Engineer: The target is a phage tail protein, with this sequence: MSATATILDAYCIRAATGTDASVNEAVGALAGKIPLSSIGTSLQDFVASVPQAVAAIDAARGDPDNLYITTSTEGDLDNAVWPGNGSTGTVGSGQTQPLGMTVPVDFVQNVSLWDYDDVSSDDLLGSIRIEESERGQGPIAKLATSAVEGSVYYVTYRVD

The starting minibinder is: MSELEELLKFLRELKERVKEDDSITLEEVAEEILNYLQELAKKDPDLANIASNYFNHFVQTGDLEKFIEELEEYEERRSQ

This is the structural model for those sequences.
């Protein structure tokens, strides 16, 4: 009855460098587009085919995020489901961070991405909603964006 | 009028525009919503973060009515 999501990767299109028109153009260009399956095209190849997304990657090179992931909507490194143990993963624009973790899904499951800052509050990079109804569809990619931070990520996962 | 009520008004008016003009693309709708949310972030970043999470689902589905419904449900929950 209950499902399990395997969170495969986080692909950073734009690290948290603030909002501007180029971020909005990238998100708009990506909206409603289902990335091609792993059989024919990788997520990275799909993104490279979208000029606005490439421009967003290029604009933010060199300013990485210190990524951690929660299932709670509140950011707290001590409650991270990835990486855990008070760690973060450094990820910059154009880079893929393998995750390889599982979370349960009962109807819906929140997954939130955070940028850690040891001197100020952590910044929400974006959230996705994983649905039990996505069981059996193979790999899925969803955009996680923040209108506050200007971050744009694809999170890939599979629900079984 | 609260910032959430103003956001809902904006989205409902956008929905009517999209209904009346079939030339409006999903790309254009997504950009317009995100522009709104970026301005909202300057006034109410907590609400902007919440709305961004529902917006991320809208970007996947293109379902503006569902986006509005989710925000209306959020409004009901927070007023309890």
């Amino acid at each position: 009855m209950s499902a399990t999501a395997t969170i495969l990767d986080a692909y950073c299109i734009r690290a948290a460098t603030g909002t501007d028109a180029s971020v909005n153009e990238a998100v708009g260009a990506l909206a409603g587009k289902i990335p091609l399956s792993s059989i024919g095209t990788s997520l990275q190849d799909f993104v490279a085919s979208v000029p606005q997304a490439v421009a967003a990657i290029d604009a933010a090179r060199g300013d990485p995020d210190n990524l951690y992931i929660t299932t709670s909507t509140e950011g707290d490194l001590d409650n991270a489901v990835w990486p855990g143990n008070g760690s973060t993963g450094t990820v910059g624009s154009g880079q893929t961070q393998p995750l390889g973790m599982t979370v349960p899904v009962d109807f819906v499951q929140n997954v939130s991405l955070w940028d850690y800052d040891d001197v100020s509050s952590d910044d929400l990079l974006g959230s996705i909603r994983i649905e039990e109804s996505e069981r059996g569809q193979g790999p899925i990619a969803k955009l996680a964006t923040s209108a506050v931070e200007g971050s744009v990520y694809y999170v890939t996962y599979r629900v079984d | 009028m609260s910032e959430l009520e103003e956001l809902l008004k904006f989205l409902r008016e956008l929905k009517e525009r999209v209904k009346e003009d079939d030339s409006i693309t999903l790309e254009e709708v997504a950009e317009e919503i995100l522009n709104y949310l970026q301005e909202l972030a300057k006034k109410d970043p907590d609400l902007a973060n919440i709305a961004s999470n529902y917006f991320n689902h809208f970007v996947q589905t293109g379902d503006l009515e569902k986006f509005i419904e989710e925000l209306e449900e959020y409004e009901e929950r927070r007023s309890q």

Analyst: All structures and effects here come from a prediction model, with no binding measurements behind them.

Engineer: The first step is E27R/S52K in the binder. What happens?

Analyst: It ranks far worse than the start. E27, in helix 2, rests against the target's G28 and A29, while S52, in helix 3, hydrogen-bonds to the backbone of target A147. The model cannot place the variant reliably. Long, positive side chains may fit poorly so near the target's backbone, but either mutation could be responsible.

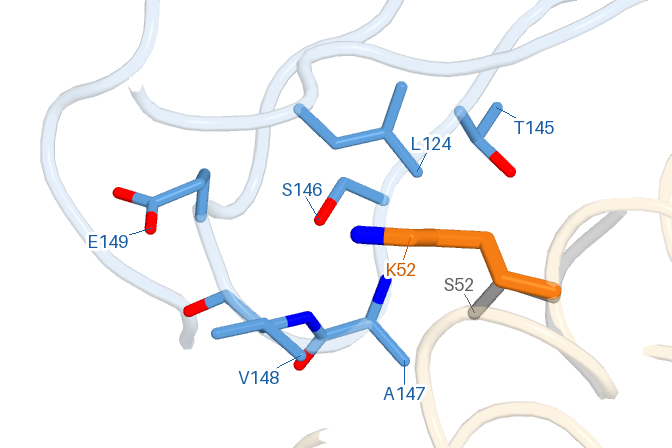
S52K overlaid on the starting pose near target T145 to E149, with the old side chain gray, the new one orange and target residues blue. These views use one predicted model apiece and draw its polar contacts as dashes; the text counts only contacts that most of the models share.

Engineer: What about L26M/E31A, both in helix 2?

Analyst: That scores below the start. M26 keeps the leucine's contact with target A31. At binder position 31, glutamate lay against target E25, whereas alanine only grazes target N24. Lost contact surface may be the cost, though the methionine could contribute.

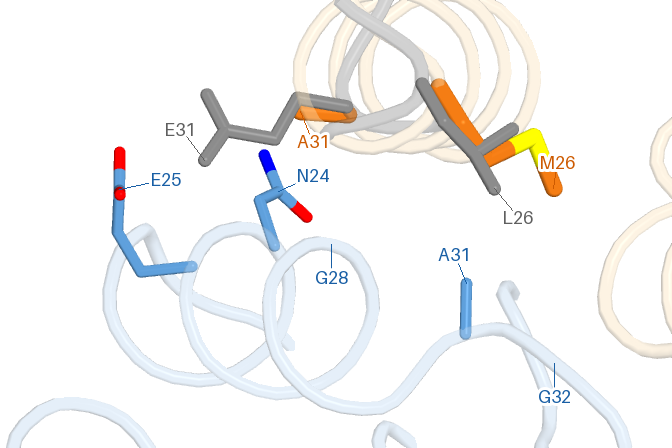
L26M/E31A with target N24, E25, G28, A31 and G32.

Engineer: And E27D/F55H?

Analyst: It is far less likely to bind, by the model. The shorter D27 reaches target G28 but no longer A29. In helix 3, F55 lay against target V27, which the more polar histidine hardly reaches. Binder V59 also loses its backbone hydrogen bond to target G32, suggesting that this part of the interface loosens.

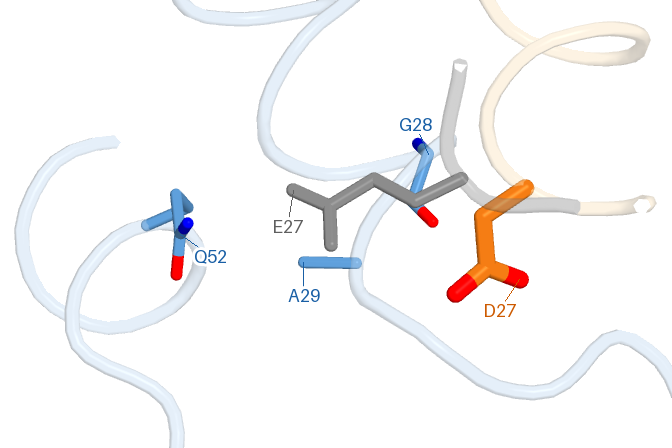
E27D beside target G28, A29 and Q52.

Engineer: How does N35E/N49E do?

Analyst: The pair ranks far worse, and its placement is uncertain. N35, in helix 2, had hydrogen-bonded to target N24, and N49, in helix 3, touched target V148. Extra negative charge might be unwelcome on an acidic target, but the two effects cannot be separated.

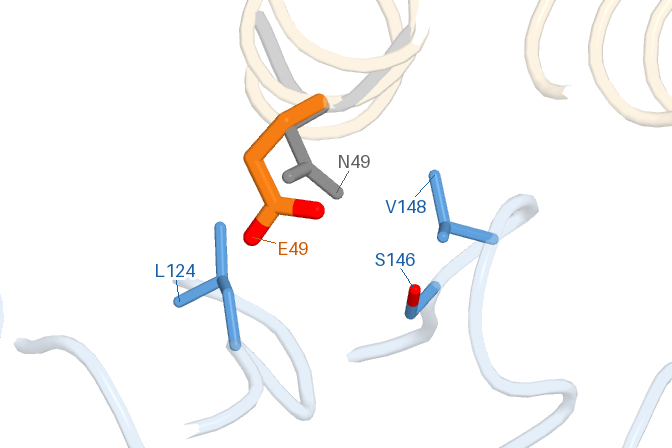
N49E overlaid on the starting pose near target L124, S146 and V148.

Engineer: What does A41M do alone?

Analyst: It is predicted to bind far worse. A41, in helix 2, sits against target V148, and with methionine no dependable pose emerges. The longer side chain may be hard to accommodate in this version of the binder.

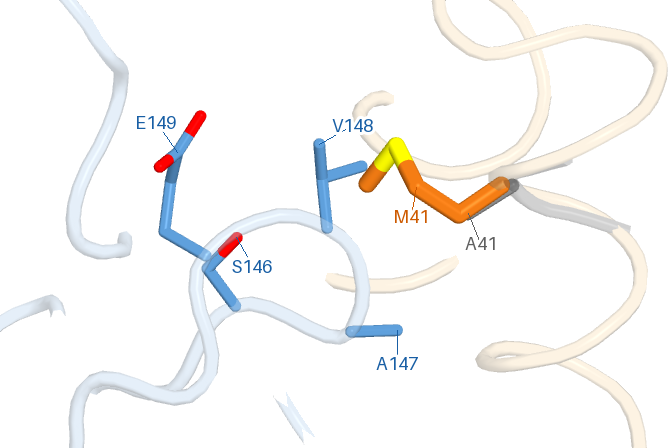
A41M overlaid on the starting pose beside target S146 to E149.

Engineer: And L26D?

Analyst: The model ranks it worse. Leucine covered target A31, but aspartate makes no lasting contact, and binder E27 loses touch with target A29. A short, charged side chain is probably a poor partner for alanine's methyl group.

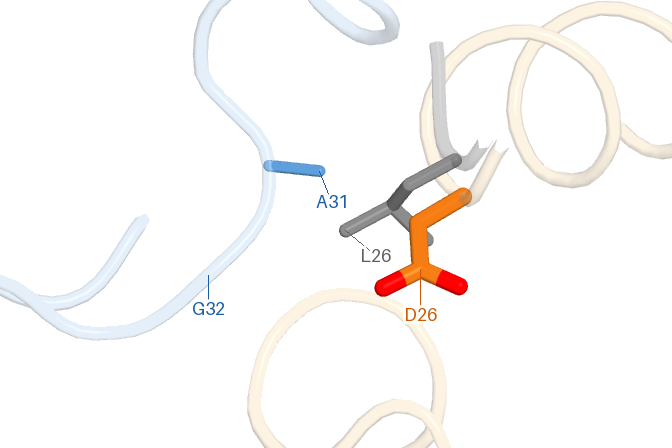
L26D near target A31 and G32.

Engineer: Next is Q38H/V59Q.

Analyst: This scores far below the start. In helix 2, H38 still meets target T19 but lacks the glutamine's hydrogen bond to N24. In helix 3, V59 touched target A31 and bonded to the G32 backbone, while Q59 only brushes G32 and L143. Binder L26 also leaves target A31, and binder E31 now meets target N24 while lying near the like-charged E25. Both polar and nonpolar contacts suffer, so either mutation may matter.

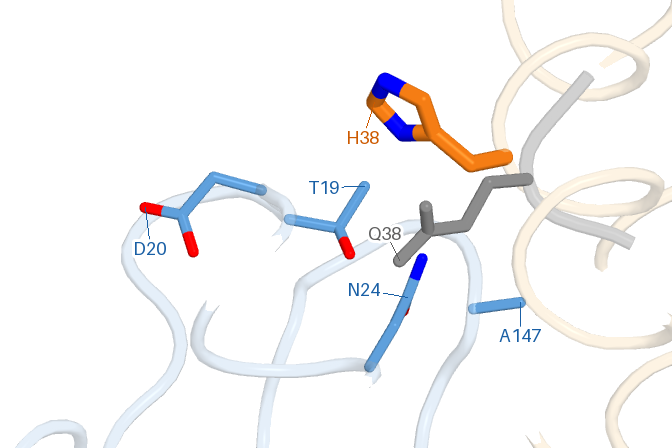
Q38H with target T19, D20, N24 and A147.

Engineer: What about N56F/H57Q in helix 3?

Analyst: They are predicted to destabilize the complex greatly, leaving no trustworthy pose. N56 lay along target A144 and T145, hydrogen-bonding to the T145 backbone, and H57 touched and bonded to target R129. Phenylalanine's side chain cannot hydrogen-bond, which is one plausible cause, though glutamine may also be a poor substitute for the histidine ring.

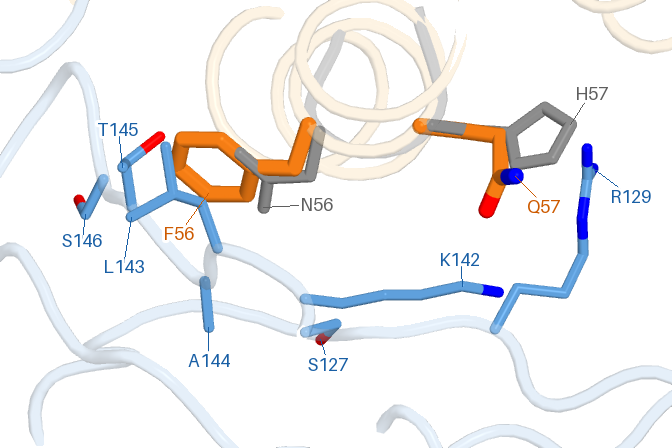
N56F/H57Q overlaid on the starting pose near target S127, R129 and K142 to S146.

Engineer: And E27R/Y54P?

Analyst: It ranks far worse, with the binder's position unresolved. Arginine again replaces the glutamate beside target G28 and A29. Y54 only skimmed target R129, but proline could disrupt helix 3, so this does not isolate the arginine's effect.

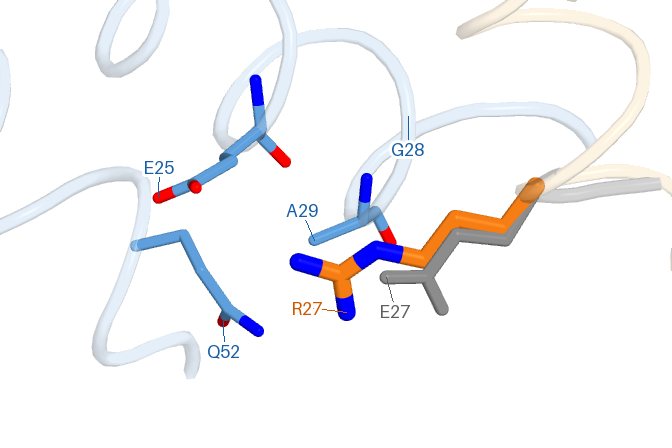
E27R overlaid on the starting pose near target E25, G28, A29 and Q52.

Engineer: How about E27H/S52D?

Analyst: By the model, binding is far less likely, and no clear pose forms. Histidine puts a ring where E27 met target G28 and A29. Aspartate lacks the hydroxyl that S52 can offer the target's A147 backbone, which may contribute.

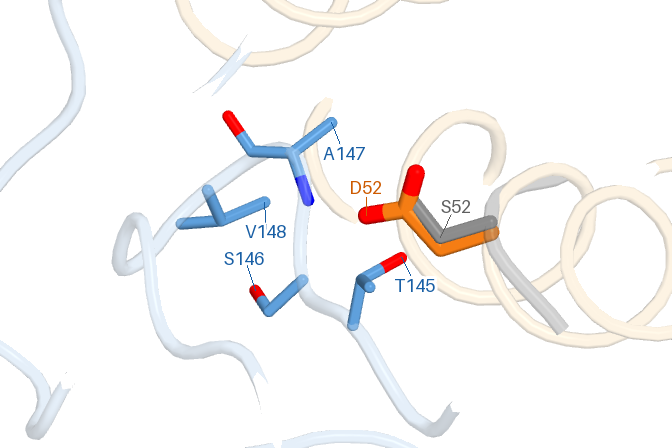
S52D overlaid on the starting pose beside target T145 to V148.

Engineer: What does S52W/V59M give?

Analyst: A variant that scores far below the start and cannot be placed with confidence. Both residues grow where the originals approached the target's backbone, at A147 and G32 respectively, so crowding is plausible. Serine 52 may suit its site by being small and polar, although all these replacements came with a second mutation.

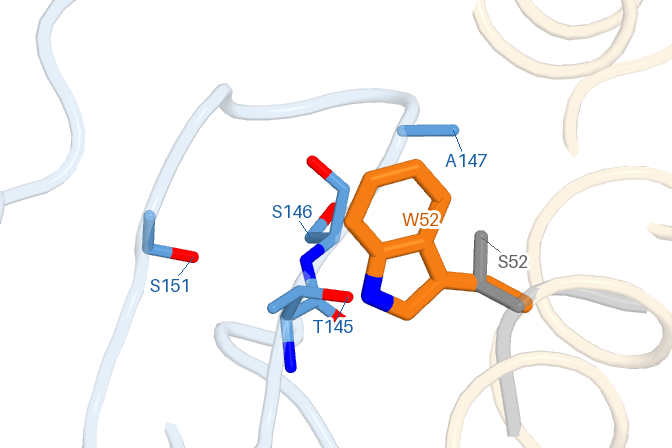
S52W overlaid on the starting pose near target T145, S146, A147 and S151.

Engineer: And E27L/E70K?

Analyst: Predicted binding is far worse, again without a reliable pose. Leucine replaces the glutamate at target G28 and A29. E70, in helix 4, formed a salt bridge with target R129, and lysine would be expected to repel that arginine. The start remains the working design.

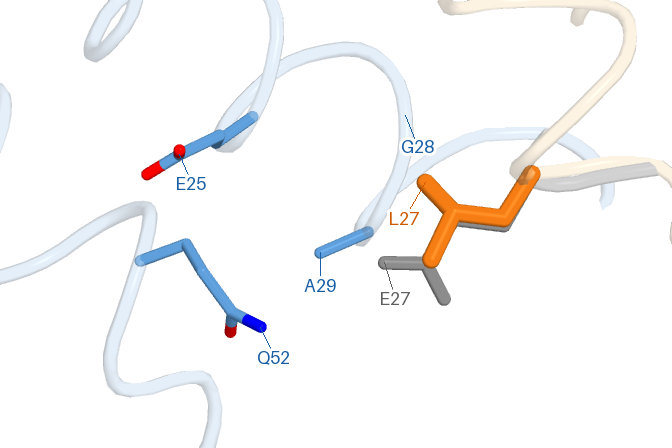
E27L overlaid on the starting pose near target E25, G28, A29 and Q52.

Engineer: What happens with E31I?

Analyst: It ranks better and becomes the working design. Isoleucine keeps the contact with target E25 and adds G28. It probably helps by removing an acid next to an acid while covering the exposed helix surface at the glycine. Alanine also removed the charge, in a pair that ranked worse, so size may count too.

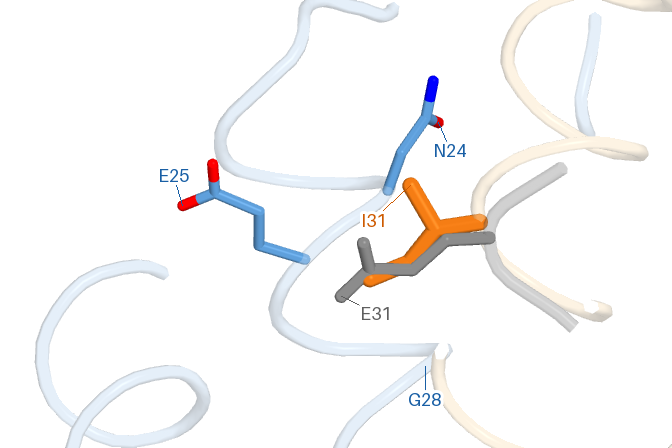
E31I beside target N24, E25 and G28.

Engineer: On that design, what does L34M/Q60V do?

Analyst: The pair is predicted to stabilize the complex, and both mutations are kept. M34, in helix 2, touches target N24, V27 and A147, as leucine did. V60, in helix 3, retains target K142 and adds the nonpolar L143. Binder N56 gains hydrogen bonds to the target backbone at S127 and L143. Binder F55 trades target T145 for A147, and binder Q38 loses target D20. The helices may sit more snugly, but neither mutation can take the credit alone.

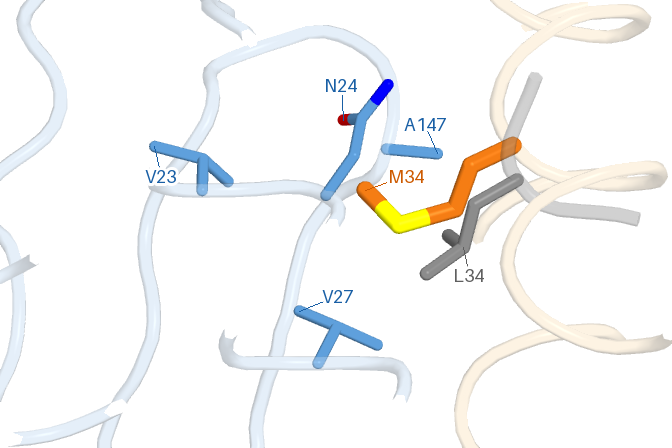
L34M with target V23, N24, V27 and A147.

Engineer: And E27I?

Analyst: It scores far below the working design. Isoleucine does not hold the glutamate's contacts with target G28 and A29. Binder L26, I31 and F55 lose target A31, G28 and V27 respectively, though binder V60 gains G32. A branched, nonpolar residue here seems to unseat the binder from the target's helix.

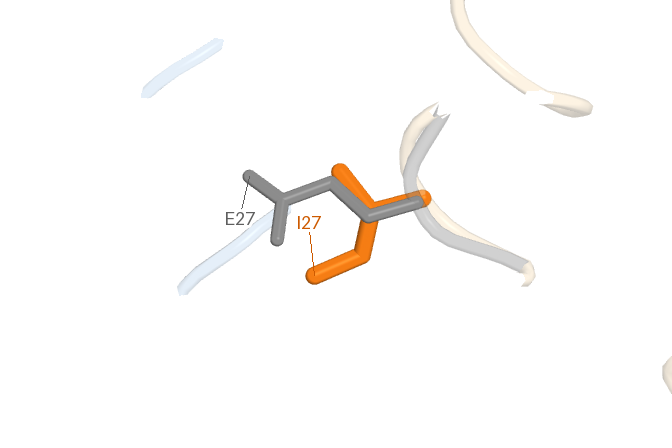
E27I with the previous binder overlaid on the new pose and no target residue near enough to draw.

Engineer: What about E27S/E70S?

Analyst: It ranks about level, so the working design is unchanged. S27 touches target G28 and hydrogen-bonds to its backbone, while S70 gives up the salt bridge to target R129. Binder I31 gains target N24, binder Q38 bonds to the target's A147 backbone, and binder N49 leaves target V148. Gains may offset losses, but evidently neither glutamate is indispensable in this combination.

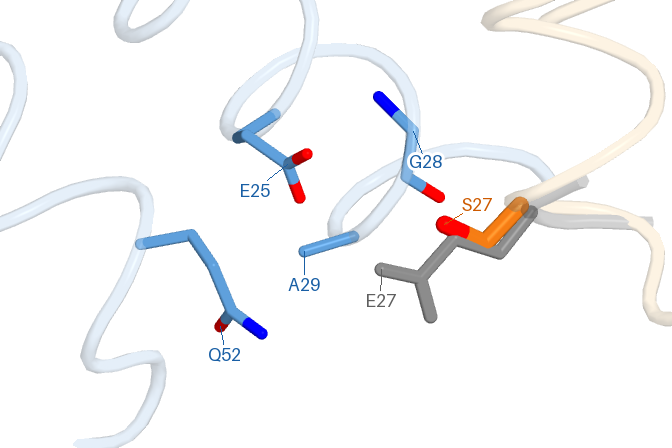
E27S near target E25, G28, A29 and Q52.

Engineer: Next is M34R.

Analyst: The model finds it far less likely to bind. Methionine sits among target N24, V27 and A147, a largely nonpolar site that also accepted leucine. Burying arginine's charge there would probably be costly.

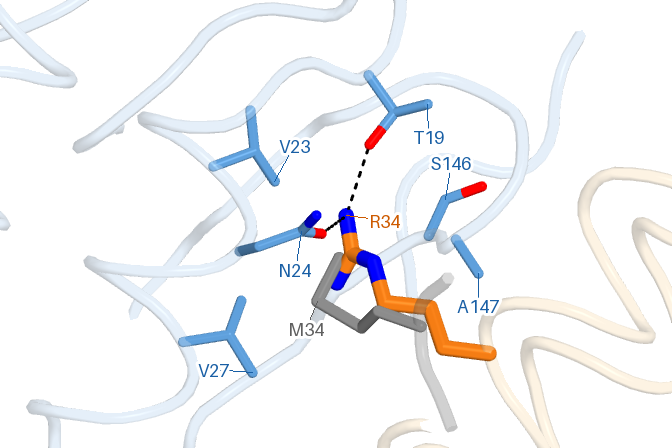
M34R with target T19, V23, N24, V27, S146 and A147.

Engineer: And N35E/A41M?

Analyst: It is predicted to bind better and becomes the working design. E35 gives up the hydrogen bond to target N24 and only brushes it, while M41 rests on target V148 as alanine did. Binder I31 gains target N24, binder Q38 bonds to the target's A147 backbone, and binder S52 gains V148 as binder N49 loses it. Both mutations appeared in variants that ranked far worse, A41M on its own. The contacts do not explain the reversal, which suggests a dependence on the rest of the binder.

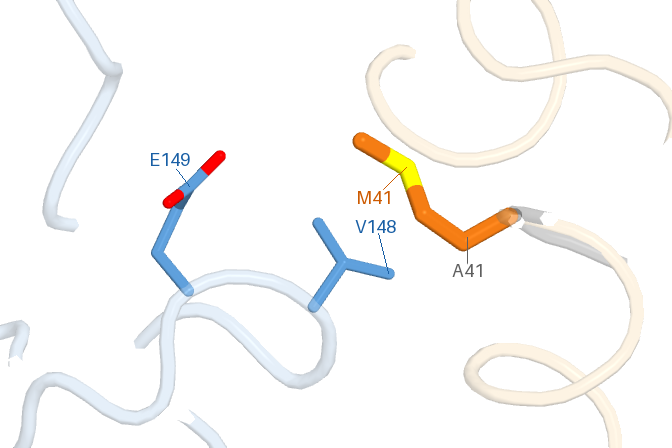
A41M beside target V148 and E149.

Engineer: What does Q38T do?

Analyst: It ranks far worse, and the pose becomes uncertain. Q38 touches target T19 and hydrogen-bonds to both N24 and the A147 backbone. Threonine is probably too short to span them. Histidine also lacked the N24 bond, so the reach and amide group of glutamine both seem useful.

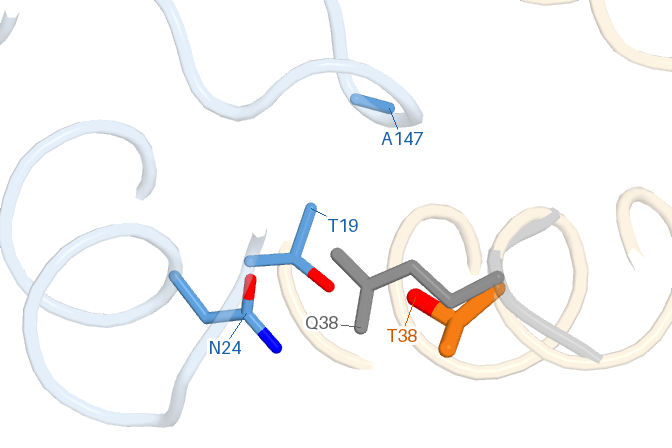
Q38T overlaid on the working design's pose near target T19, N24 and A147.

Engineer: Which design is best overall?

Analyst: The one carrying E31I/L34M/N35E/A41M/Q60V ranks far better than the start and has a confidently predicted interface. Its sequence is: MSELEELLKFLRELKERVKEDDSITLEEVAIEIMEYLQELMKKDPDLANIASNYFNHFVVTGDLEKFIEELEEYEERRSQ

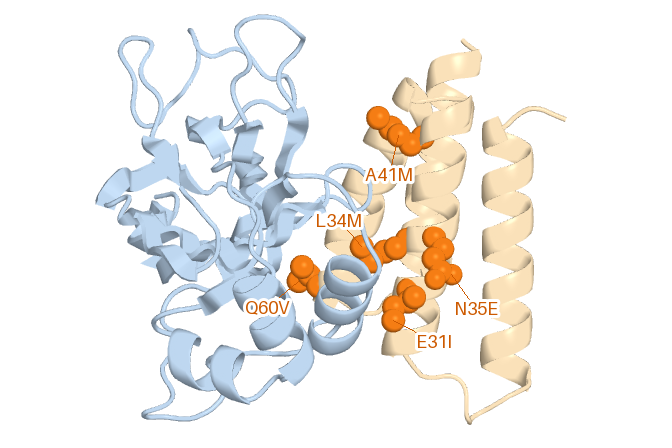
The final complex, with the target pale blue, the binder pale orange and side chains that differ from the start as orange spheres.

Engineer: What does this target want from a binder?

Analyst: The predictions favor nonpolar side chains along the target's helix and the nearby A147: leucine at binder position 26, isoleucine at 31, and methionine or leucine at 34. Binder L37, F55, V59 and V60 extend that surface over target A147, V27, A31 and L143. Methionine at 41 suits target V148 only in the later design, alongside E35.

They also favor keeping the binder's hydrogen bonds: Q38 to target N24 and A147, S52 to S146 and A147, N53 to S127, N56 to the strand backbones, and H57 to S127 and R129. Of these, only Q38 was changed alone. Position 27 appears to suit a polar residue, glutamate or perhaps serine.

The clearest things to avoid, by the model, are aspartate at 26, isoleucine at 27, arginine at 34 and threonine at 38. Paired mutations also argue, less firmly, against bulk or charge at 52, proline in helix 3, and a positive residue at 70 facing target R129.